Scientist: How does a small protein grip a surface where oily side chains sit among charged groups and exposed backbone? That is the problem at this site on TsaE, a tRNA threonylcarbamoyladenosine biosynthesis protein from Gemmatimonadota.

The target reads: MTRPLVPALAADSRLVLDEDELRQWGIRFGQAAVAPLVVTLSGDLGAGKTTLAQAICAGYGVSDAVTSPTYALVQEYLSPRSVVYHIDLYRLESEKQLTNIGWDEIVSGNGLVIIEWPERAGERLPPHVPIALEYEPGDPTRRILLAG

The starting minibinder, of 82 residues, reads: QIIPALAIIKGPSATLTLEVDGDPVEVRVSVDRDADGRPRVSAVASADSDWEVVEAEAGVSEDADDGSIMAVIQFRFRKRPQ

In silico complex, binder last:
Amino acid sequence: MTRPLVPALAADSRLVLDEDELRQWGIRFGQAAVAPLVVTLSGDLGAGKTTLAQAICAGYGVSDAVTSPTYALVQEYLSPRSVVYHIDLYRLESEKQLTNIGWDEIVSGNGLVIIEWPERAGERLPPHVPIALEYEPGDPTRRILLAG
Amino acid sequence: QIIPALAIIKGPSATLTLEVDGDPVEVRVSVDRDADGRPRVSAVASADSDWEVVEAEAGVSEDADDGSIMAVIQFRFRKRPQ
């Protein structure tokens, strides 16, 4: 497995954002993303991973409503720019489930792949852009976005 | 061997230090638009690096409020011949 792609940010890789600012950042990232690309979203439950995934998809040109995959683990969407896979590994029980959803084909394909709870994939994670969301201490309306 | 890397930059240009197979590599990048309005990237690794950029591709988003540019740049590196 090759090493994950590590983003380089100018002066500030750490952003404190409310929900609207997070959504706008996600839209901008999605507008700038070029497939093939794998993005991972990690961090606290409820910190905005699904909101960010929705925003990235919107910026990338997905017109369908994006919802958490829930028990299906993966949802597929179409954009004029490529196929988009939204994967949520929160409910992953075994690495065999990854094989069963076609993981290797998805993560090595030509689309945009957005993975929530990437740590559940272990050694099977491909090269990717890591984005983490953590609660801002003392302020439940804000989160810290770390890209890198 | 081809090593991928990615950068997110604020603005149309930057000088970056990327980790390529454990080595720090200084890369100068700039992004502009071609005649069709599509992003075009120029990316050059420092001449004294063991690594060279063999392919770079960029997407660009412009912030409606302050006019700033976010660019997502994907690089492919190859070790220079001896």
């Amino acid at each position: 497995m090759t090493r994950p792609l590590v983003p380089a940010l100018a002066a500030d890789s750490r952003l404190v954002l409310d929900e609207d600012e997070l959504r706008q950042w996600g839209i901008r990232f999605g507008q700038a993303a070029v497939a093939p690309l794998v993005v991972t979203l990690s961090g606290d439950l409820g910190a905005g991973k699904t909101t960010l995934a929705q925003a990235i998809c919107a910026g990338y040109g997905v017109s369908d409503a994006v919802t958490s995959p829930t028990y299906a683990l993966v949802q597929e969407y179409l954009s004029p720019r490529s196929v988009v896979y939204h994967i949520d590994l929160y409910r992953l029980e075994s690495e065999k489930q990854l094989t069963n959803i076609g993981w290797d084909e998805i993560v090595s394909g030509n689309g945009l792949v957005i993975i929530e709870w990437p740590e559940r994939a272990g050694e099977r994670l491909p090269p990717h852009v890591p984005i983490a969301l953590e609660y801002e201490p003392g302020d439940p309306t804000r989160r810290i976005l770390l890209a890198g | 061997q081809i090593i991928p890397a990615l950068a997110i930059i604020k603005g149309p240009s930057a000088t970056l230090t990327l980790e390529v197979d454990g080595d720090p590599v200084e890369v100068r990048v700039s992004v502009d638009r071609d005649a069709d309005g599509r992003p075009r990237v120029s990316a050059v690794a420092s001449a004294d690096s063991d690594w060279e950029v063999v392919e770079a591709e960029a997407g660009v988003s412009e912030d409606a409020d302050d006019g700033s540019i976010m660019a997502v740049i994907q690089f492919r590196f190859r070790k220079r011949p001896q």

Colleague: The site spans a helix and nearby loops and strands, which the binder meets mainly with its first, fifth and sixth strands. All the structures are computed, as is every verdict on whether a change strengthens, weakens or maintains binding. Each round modifies the best design so far and is compared with it.

Scientist: What happens in the first round, with p.Glu62Leu/p.Val72Thr?

Colleague: Computed binding goes down sharply. Val72, on the sixth strand, lay against target Phe29 and Ala32, while Glu62, on the fifth, only grazed target Arg28. The variant has no reliable placement. A hydroxyl may be unwelcome on that nonpolar patch, but the two mutations can't be separated.

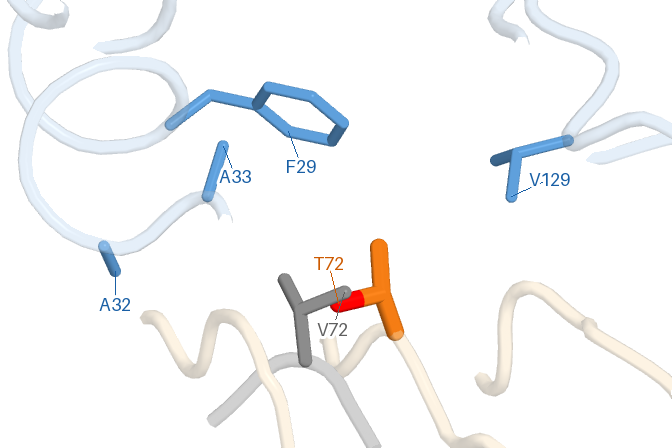
The p.Val72Thr mutation near target Phe29, Ala32 and Ala33, with the old side chain gray, the new one orange and target residues blue. Throughout, dashed lines are the polar contacts of just the one model drawn; the text counts only contacts that most of the models share.

Scientist: And p.Leu6Met/p.Gln74Val?

Colleague: That pair is computed to be unfavorable, and its position on the target is uncertain. Leu6, on the first strand, touched target Leu5, Pro7 and Val129. Gln74, on the sixth, hydrogen-bonded to the backbone of target Val34. Valine's side chain can't make that bond, and methionine is more flexible than leucine, so either could contribute.

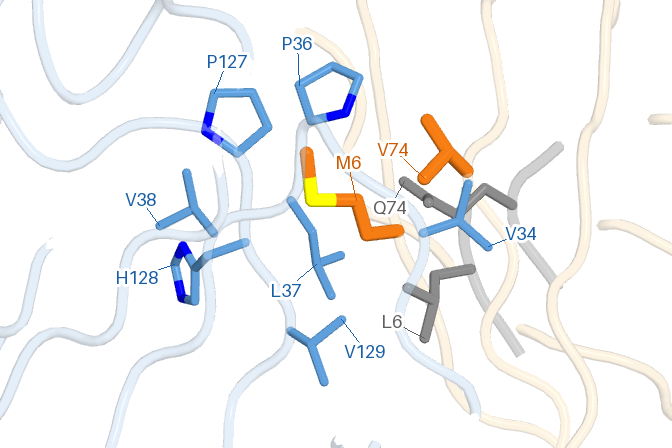
The p.Leu6Met/p.Gln74Val mutations, with target residues including Val34, Pro36 and Val129.

Scientist: Round three brings p.Ala5Arg/p.Glu57Tyr.

Colleague: Computed binding stays about level. Arg5 rests on target Leu5, which alanine only brushed, and Tyr57, on the fifth strand, leans on target Val34 as glutamate did. Binder Leu18 and Ser61 also pick up target Ala8 and Ala32. The added contact brings no clear benefit, so the starting design stays.

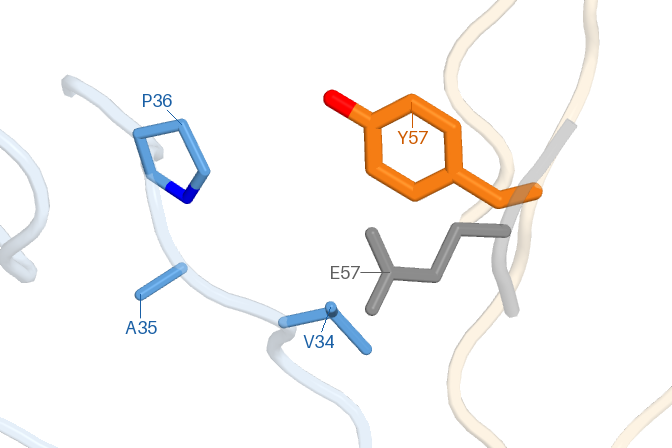
The p.Glu57Tyr mutation beside target Val34, Ala35 and Pro36.

Scientist: What about p.Asp63Gln/p.Val72Met?

Colleague: The variant is predicted to bind much more weakly, with no dependable pose. Asp63, on the fifth strand, formed a salt bridge with target Arg28, which neutral glutamine can't reproduce. Methionine also puts a longer chain where valine met target Phe29 and Ala32. Lost charge pairing, poor fit or both could be responsible.

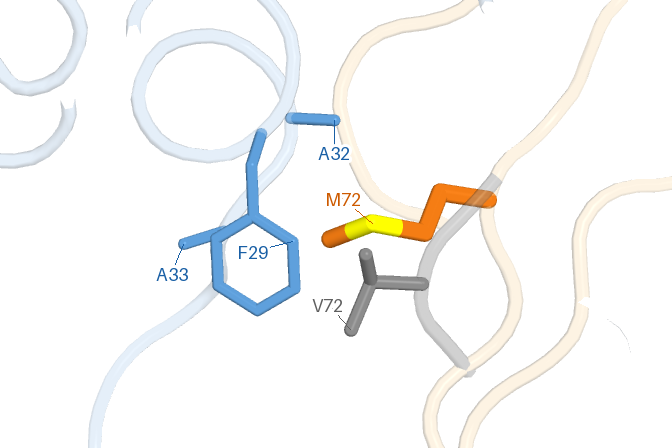
The p.Val72Met mutation beside target Phe29, Ala32 and Ala33.

Scientist: How does p.Gly59Trp/p.Val72Trp fare?

Colleague: It is computed to be strongly unfavorable. Gly59, on the fifth strand, lay just within reach of target Ala32 and Val34, close to where Val72 sat. Two large rings there might hold the sheet away from the helix, though the prediction settles on no arrangement that would show it.

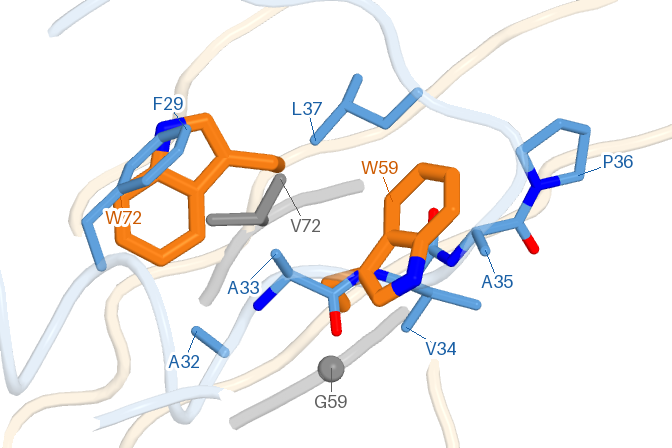
The p.Gly59Trp/p.Val72Trp variant laid onto the earlier pose, near target Phe29, Ala32 and Val34.

Scientist: Round six is p.Gly59Met/p.Met70Gln.

Colleague: Computed binding goes down steeply, and the docking becomes unreliable. Met70, on the sixth strand, covered target Trp25, Arg28 and Phe29. Its pliable, nonpolar chain suits aromatic rings, whereas glutamine's amide needs hydrogen-bond partners. Crowding where Gly59 approached the target is also possible.

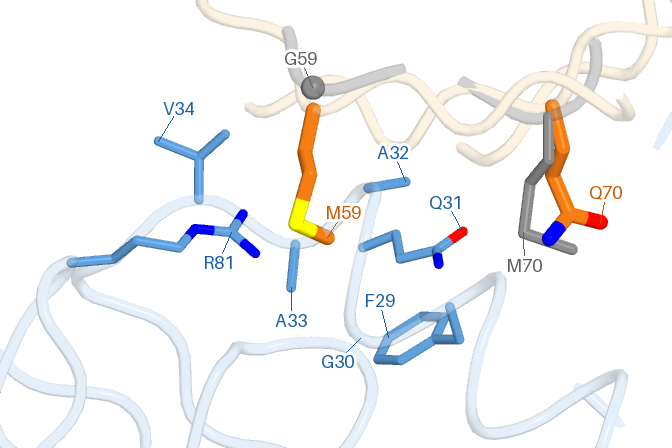
The p.Gly59Met/p.Met70Gln variant laid onto the earlier pose, near target Phe29, Ala32 and Val34.

Scientist: What does p.Pro4Arg do alone?

Colleague: It is predicted to bind more weakly. Pro4, on the first strand, sat against target Leu5, and the arginine variant can't be placed with confidence. I would infer that a compact ring that restrains the backbone suits this spot better than a long, charged chain.

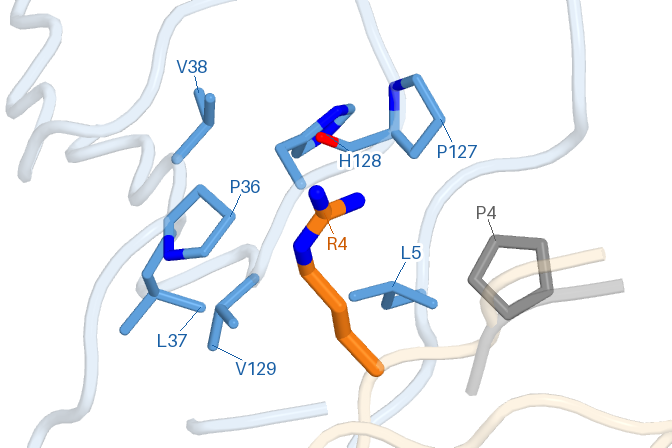
The p.Pro4Arg variant laid onto the earlier pose, near target Leu5, Pro127, His128 and Val129.

Scientist: And p.Val60Met/p.Met70Glu?

Colleague: This combination is computed to be very unfavorable and yields no trustworthy pose. Val60, on the fifth strand, only skimmed target Gln31 and Ala32. Glutamate at 70 could in principle pair with target Arg28, but it would bring charge against target Trp25 and Phe29. Both polar replacements of Met70 accompany large losses, although neither comes alone.

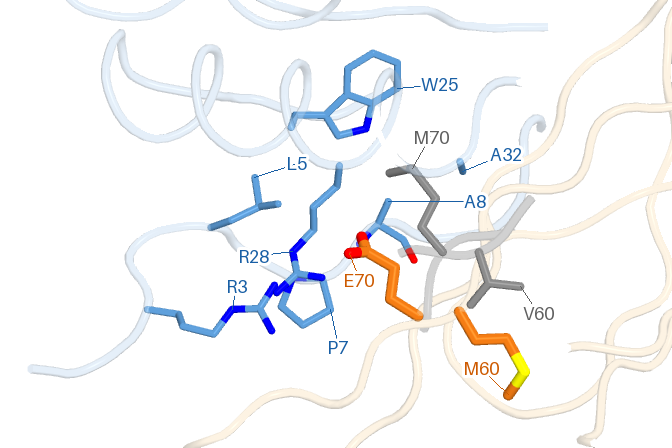
The p.Val60Met/p.Met70Glu mutations, with target residues including Trp25, Arg28 and Ala32.

Scientist: Round nine tries p.Glu62Asp/p.Val72Ala.

Colleague: Computed binding goes up, making this the best design so far. Asp62 has no lasting contact, where glutamate grazed target Arg28. Ala72 keeps target Ala32 but gives up Phe29. Elsewhere, binder Pro4 gains target Pro127 and His128, binder Leu6 gains target Trp25, and binder Ile8 leaves target Phe29. The first strand may be seating better, but neither mutation can be credited separately. Both carry forward.

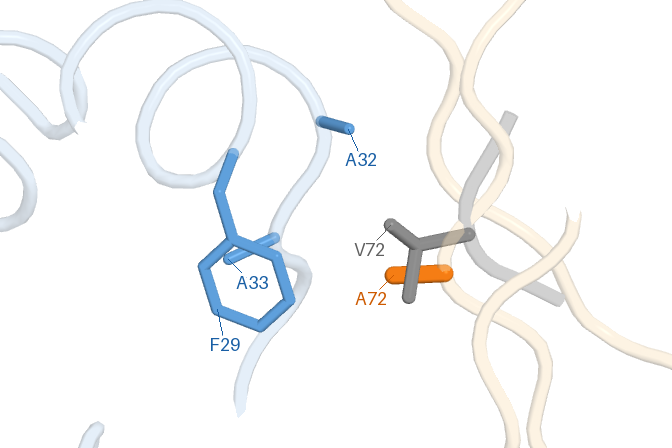
The p.Val72Ala mutation beside target Phe29, Ala32 and Ala33.

Scientist: On that background, what comes of p.Ile3Gln?

Colleague: Computed binding goes down a long way, leaving no credible pose. Ile3 had no consistent contact with the target, so the contacts don't explain it. Isoleucine favors strand structure and might help organize the first strand, but that is conjecture.

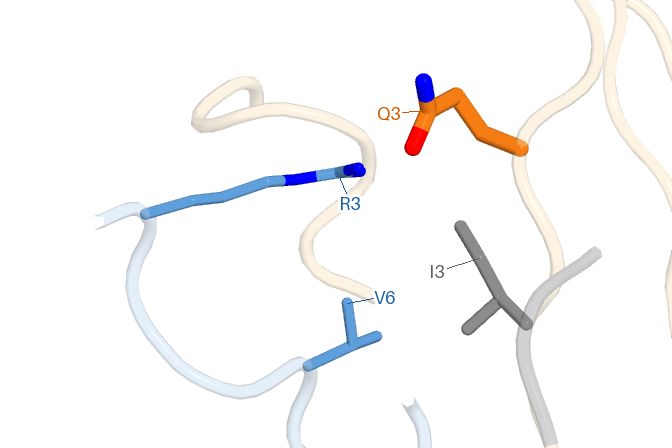
The p.Ile3Gln variant laid onto the earlier pose, near target Arg3 and Val6.

Scientist: Then p.Glu57Arg?

Colleague: The mutation is computed to be unfavorable. Glu57 makes no persistent contact in the best design so far, whereas arginine lies against target Val34 and hydrogen-bonds to the backbone of target Ala35. Those additions don't account for a loss, and the mutation isn't kept from this round.

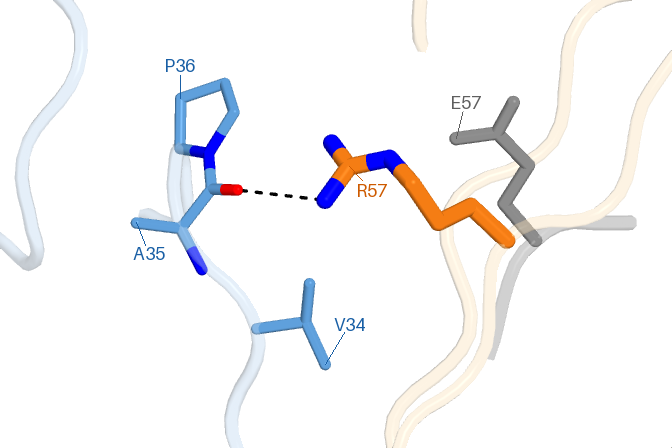
The p.Glu57Arg mutation beside target Val34, Ala35 and Pro36.

Scientist: What about p.Glu57Arg/p.Ser61Ala?

Colleague: This variant is predicted to bind more tightly and becomes the best design so far. Arg57 again bonds to the backbone of target Ala35. Ala61, on the fifth strand, retains serine's packing against target Arg28, Gln31 and Ala32 while giving up its hydrogen bond to Gln31. Since arginine alone was a setback, the gain points to alanine, at least alongside Arg57. Perhaps serine's bond didn't repay the cost of taking its hydroxyl out of water.

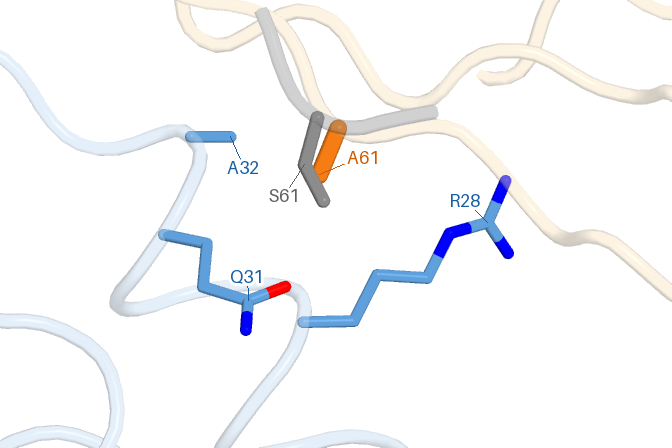
The p.Ser61Ala mutation beside target Arg28, Gln31 and Ala32.

Scientist: Round thirteen is p.Pro4Leu/p.Asp63Phe.

Colleague: Computed binding goes down heavily, and no convincing complex emerges. Pro4 rested on target Pro127 and His128, while Asp63 both touched target Arg28 and formed a salt bridge with it. The pair removes a backbone restraint and a charge partner together, and larger nonpolar side chains apparently don't compensate.

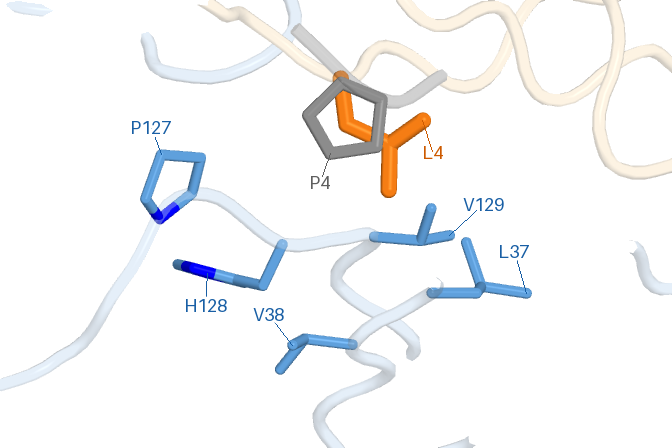
The p.Pro4Leu mutation near target Pro127, His128 and Val129.

Scientist: How does p.Ala72Ile turn out?

Colleague: It is computed to be favorable and carries forward. Alanine reached only target Ala32, while isoleucine contacts target Phe29, Ala32, Ala33 and Leu37. Binder Pro4 also gains target Val129, and binder Ala61 loses target Gln31. A branched hydrocarbon seems to fill this hollow well. Size alone is a poor guide, since the methionine and tryptophan variants fared badly, albeit with other mutations and on an earlier background.

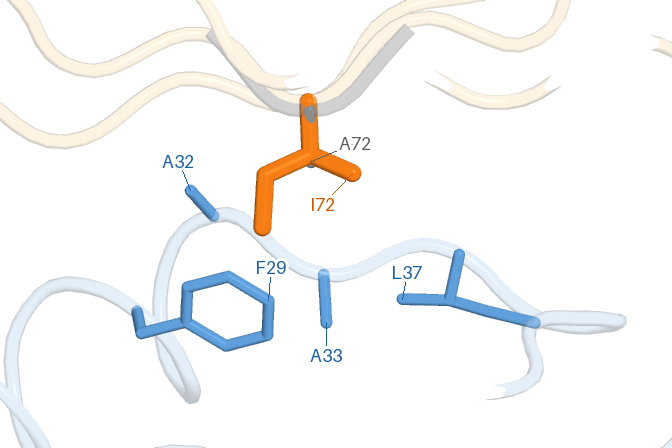
The p.Ala72Ile mutation among target Phe29, Ala32, Ala33 and Leu37.

Scientist: And p.Arg57Pro/p.Ile72Ala?

Colleague: The design is predicted to bind far more weakly, and its placement is unresolved. Alanine can't match isoleucine's reach toward target Phe29, Ala33 and Leu37. Yet Ala72 previously supported a pose, so proline probably adds to the damage. Arg57 was by now only skirting target Val34, Ala35 and Pro36, but proline lacks a backbone NH and could disrupt the fifth strand.

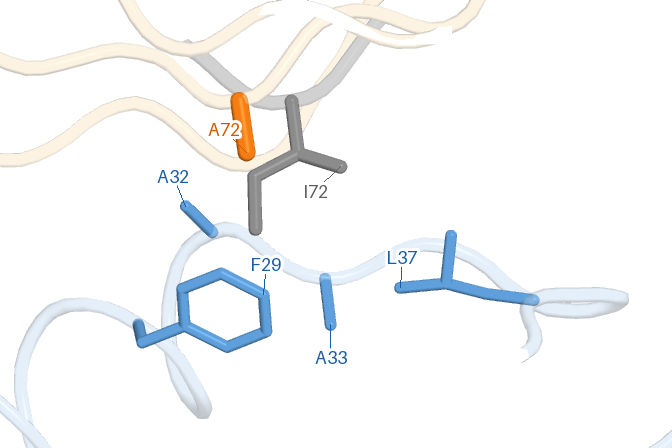
The p.Arg57Pro/p.Ile72Ala variant laid onto the earlier pose, showing position 72 near target Phe29, Ala32, Ala33 and Leu37.

Scientist: What follows from p.Pro4Glu?

Colleague: Computed binding goes down markedly, and the binder shifts. Proline nestled against target Pro127, His128 and Val129, but glutamate hardly reaches target Leu5 and Pro127. Binder Leu6 trades target Trp25 and Phe29 for Val129, while binder Ile8 picks up target Leu9 and Phe29. With arginine and the leucine-containing pair also losing, proline's shape and rigidity look more important than charge.

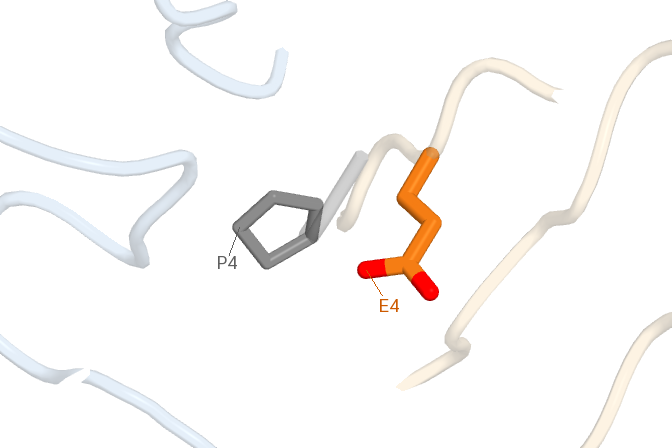
The p.Pro4Glu mutation with the old binder laid onto the new pose, and no target residue close enough to be drawn.

Scientist: Round seventeen is p.Gln74Asn.

Colleague: That is computed to be highly unfavorable. Gln74 hydrogen-bonded to the backbone of target Val34 and Pro36, whereas asparagine holds no stable contact. The pose moves too: binder Pro4 leaves target Pro127, His128 and Val129, while binder Leu6 and Ala61 gain target Val129 and Gln31, respectively. The amide is the same but the chain is one methylene shorter, so reach is the likely issue.

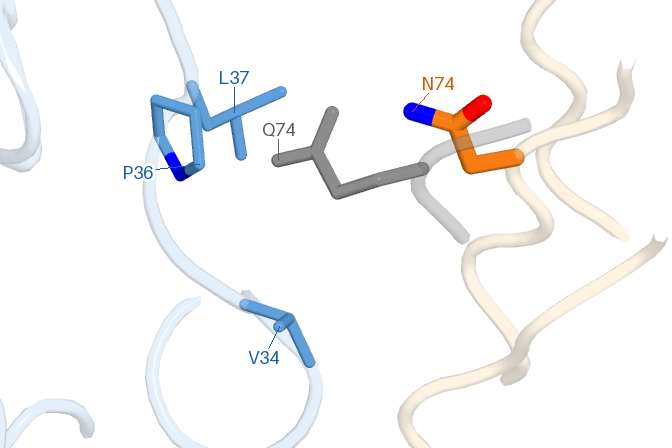
The p.Gln74Asn mutation near target Val34, Pro36 and Leu37.

Scientist: And p.Ile2Tyr/p.Ile3Val?

Colleague: Computed binding is essentially unchanged, so the pair isn't adopted. Tyr2, in a loop, brushes target Pro127 as isoleucine did, and Val3, like Ile3, makes no regular contact. Binder Gln74 loses its bond to target Val34 without an evident net cost. Tolerance of valine, unlike glutamine, fits the idea that position 3 needs a branched, strand-favoring residue.

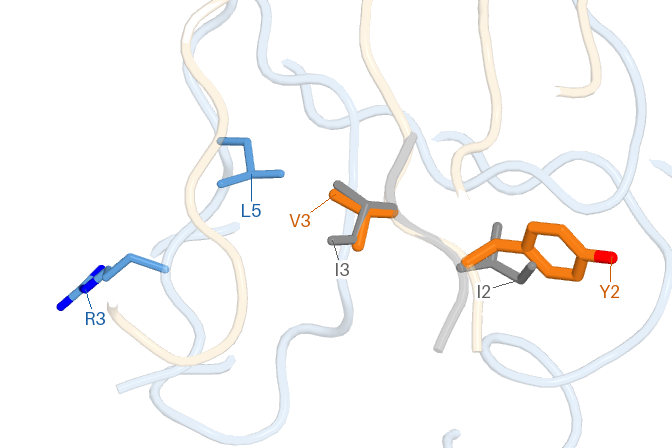
The p.Ile2Tyr/p.Ile3Val mutations, with target Arg3 and Leu5.

Scientist: Which design comes out best overall?

Colleague: The one from round fourteen, which differs from the start by p.Glu57Arg/p.Ser61Ala/p.Glu62Asp/p.Val72Ile. It is predicted to bind much more tightly than the starting design, with a confidently modelled interface.

Its sequence is: QIIPALAIIKGPSATLTLEVDGDPVEVRVSVDRDADGRPRVSAVASADSDWEVVEARAGVADDADDGSIMAIIQFRFRKRPQ

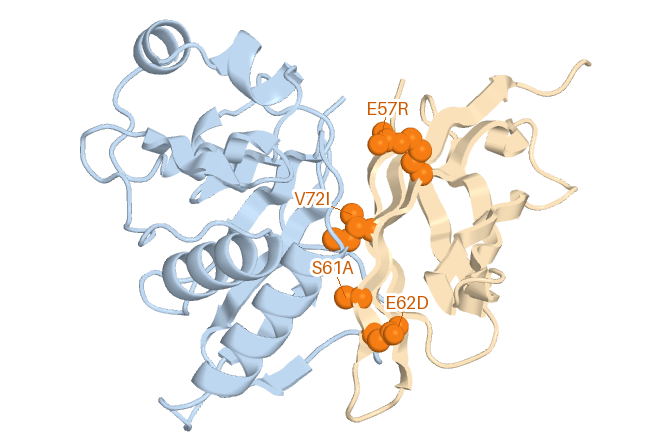
The whole final complex, with the target pale blue, the binder pale orange and side chains that differ from the start as orange spheres.

Scientist: So what does this target want from a binder?

Colleague: The predictions favor a closely fitted nonpolar center: Met70 over target Trp25, Arg28 and Phe29, Ile72 among target Phe29, Ala32, Ala33 and Leu37, and a small Ala61 against target Arg28 and Ala32. On the first strand, they favor a rigid Pro4 against target Pro127, His128 and Val129, with Leu6 on target Trp25, Phe29 and Ala147. Gln74 supplies an amide with enough reach for the backbone of target Val34 and Pro36.

They argue against replacing Pro4, shortening Gln74 or putting glutamine at position 3. Less certainly, because the evidence comes from paired mutations, they discourage polar groups at 70 and 72, bulk at 59, proline at 57 and removing the charge at 63. Extra contacts alone don't ensure better predicted binding.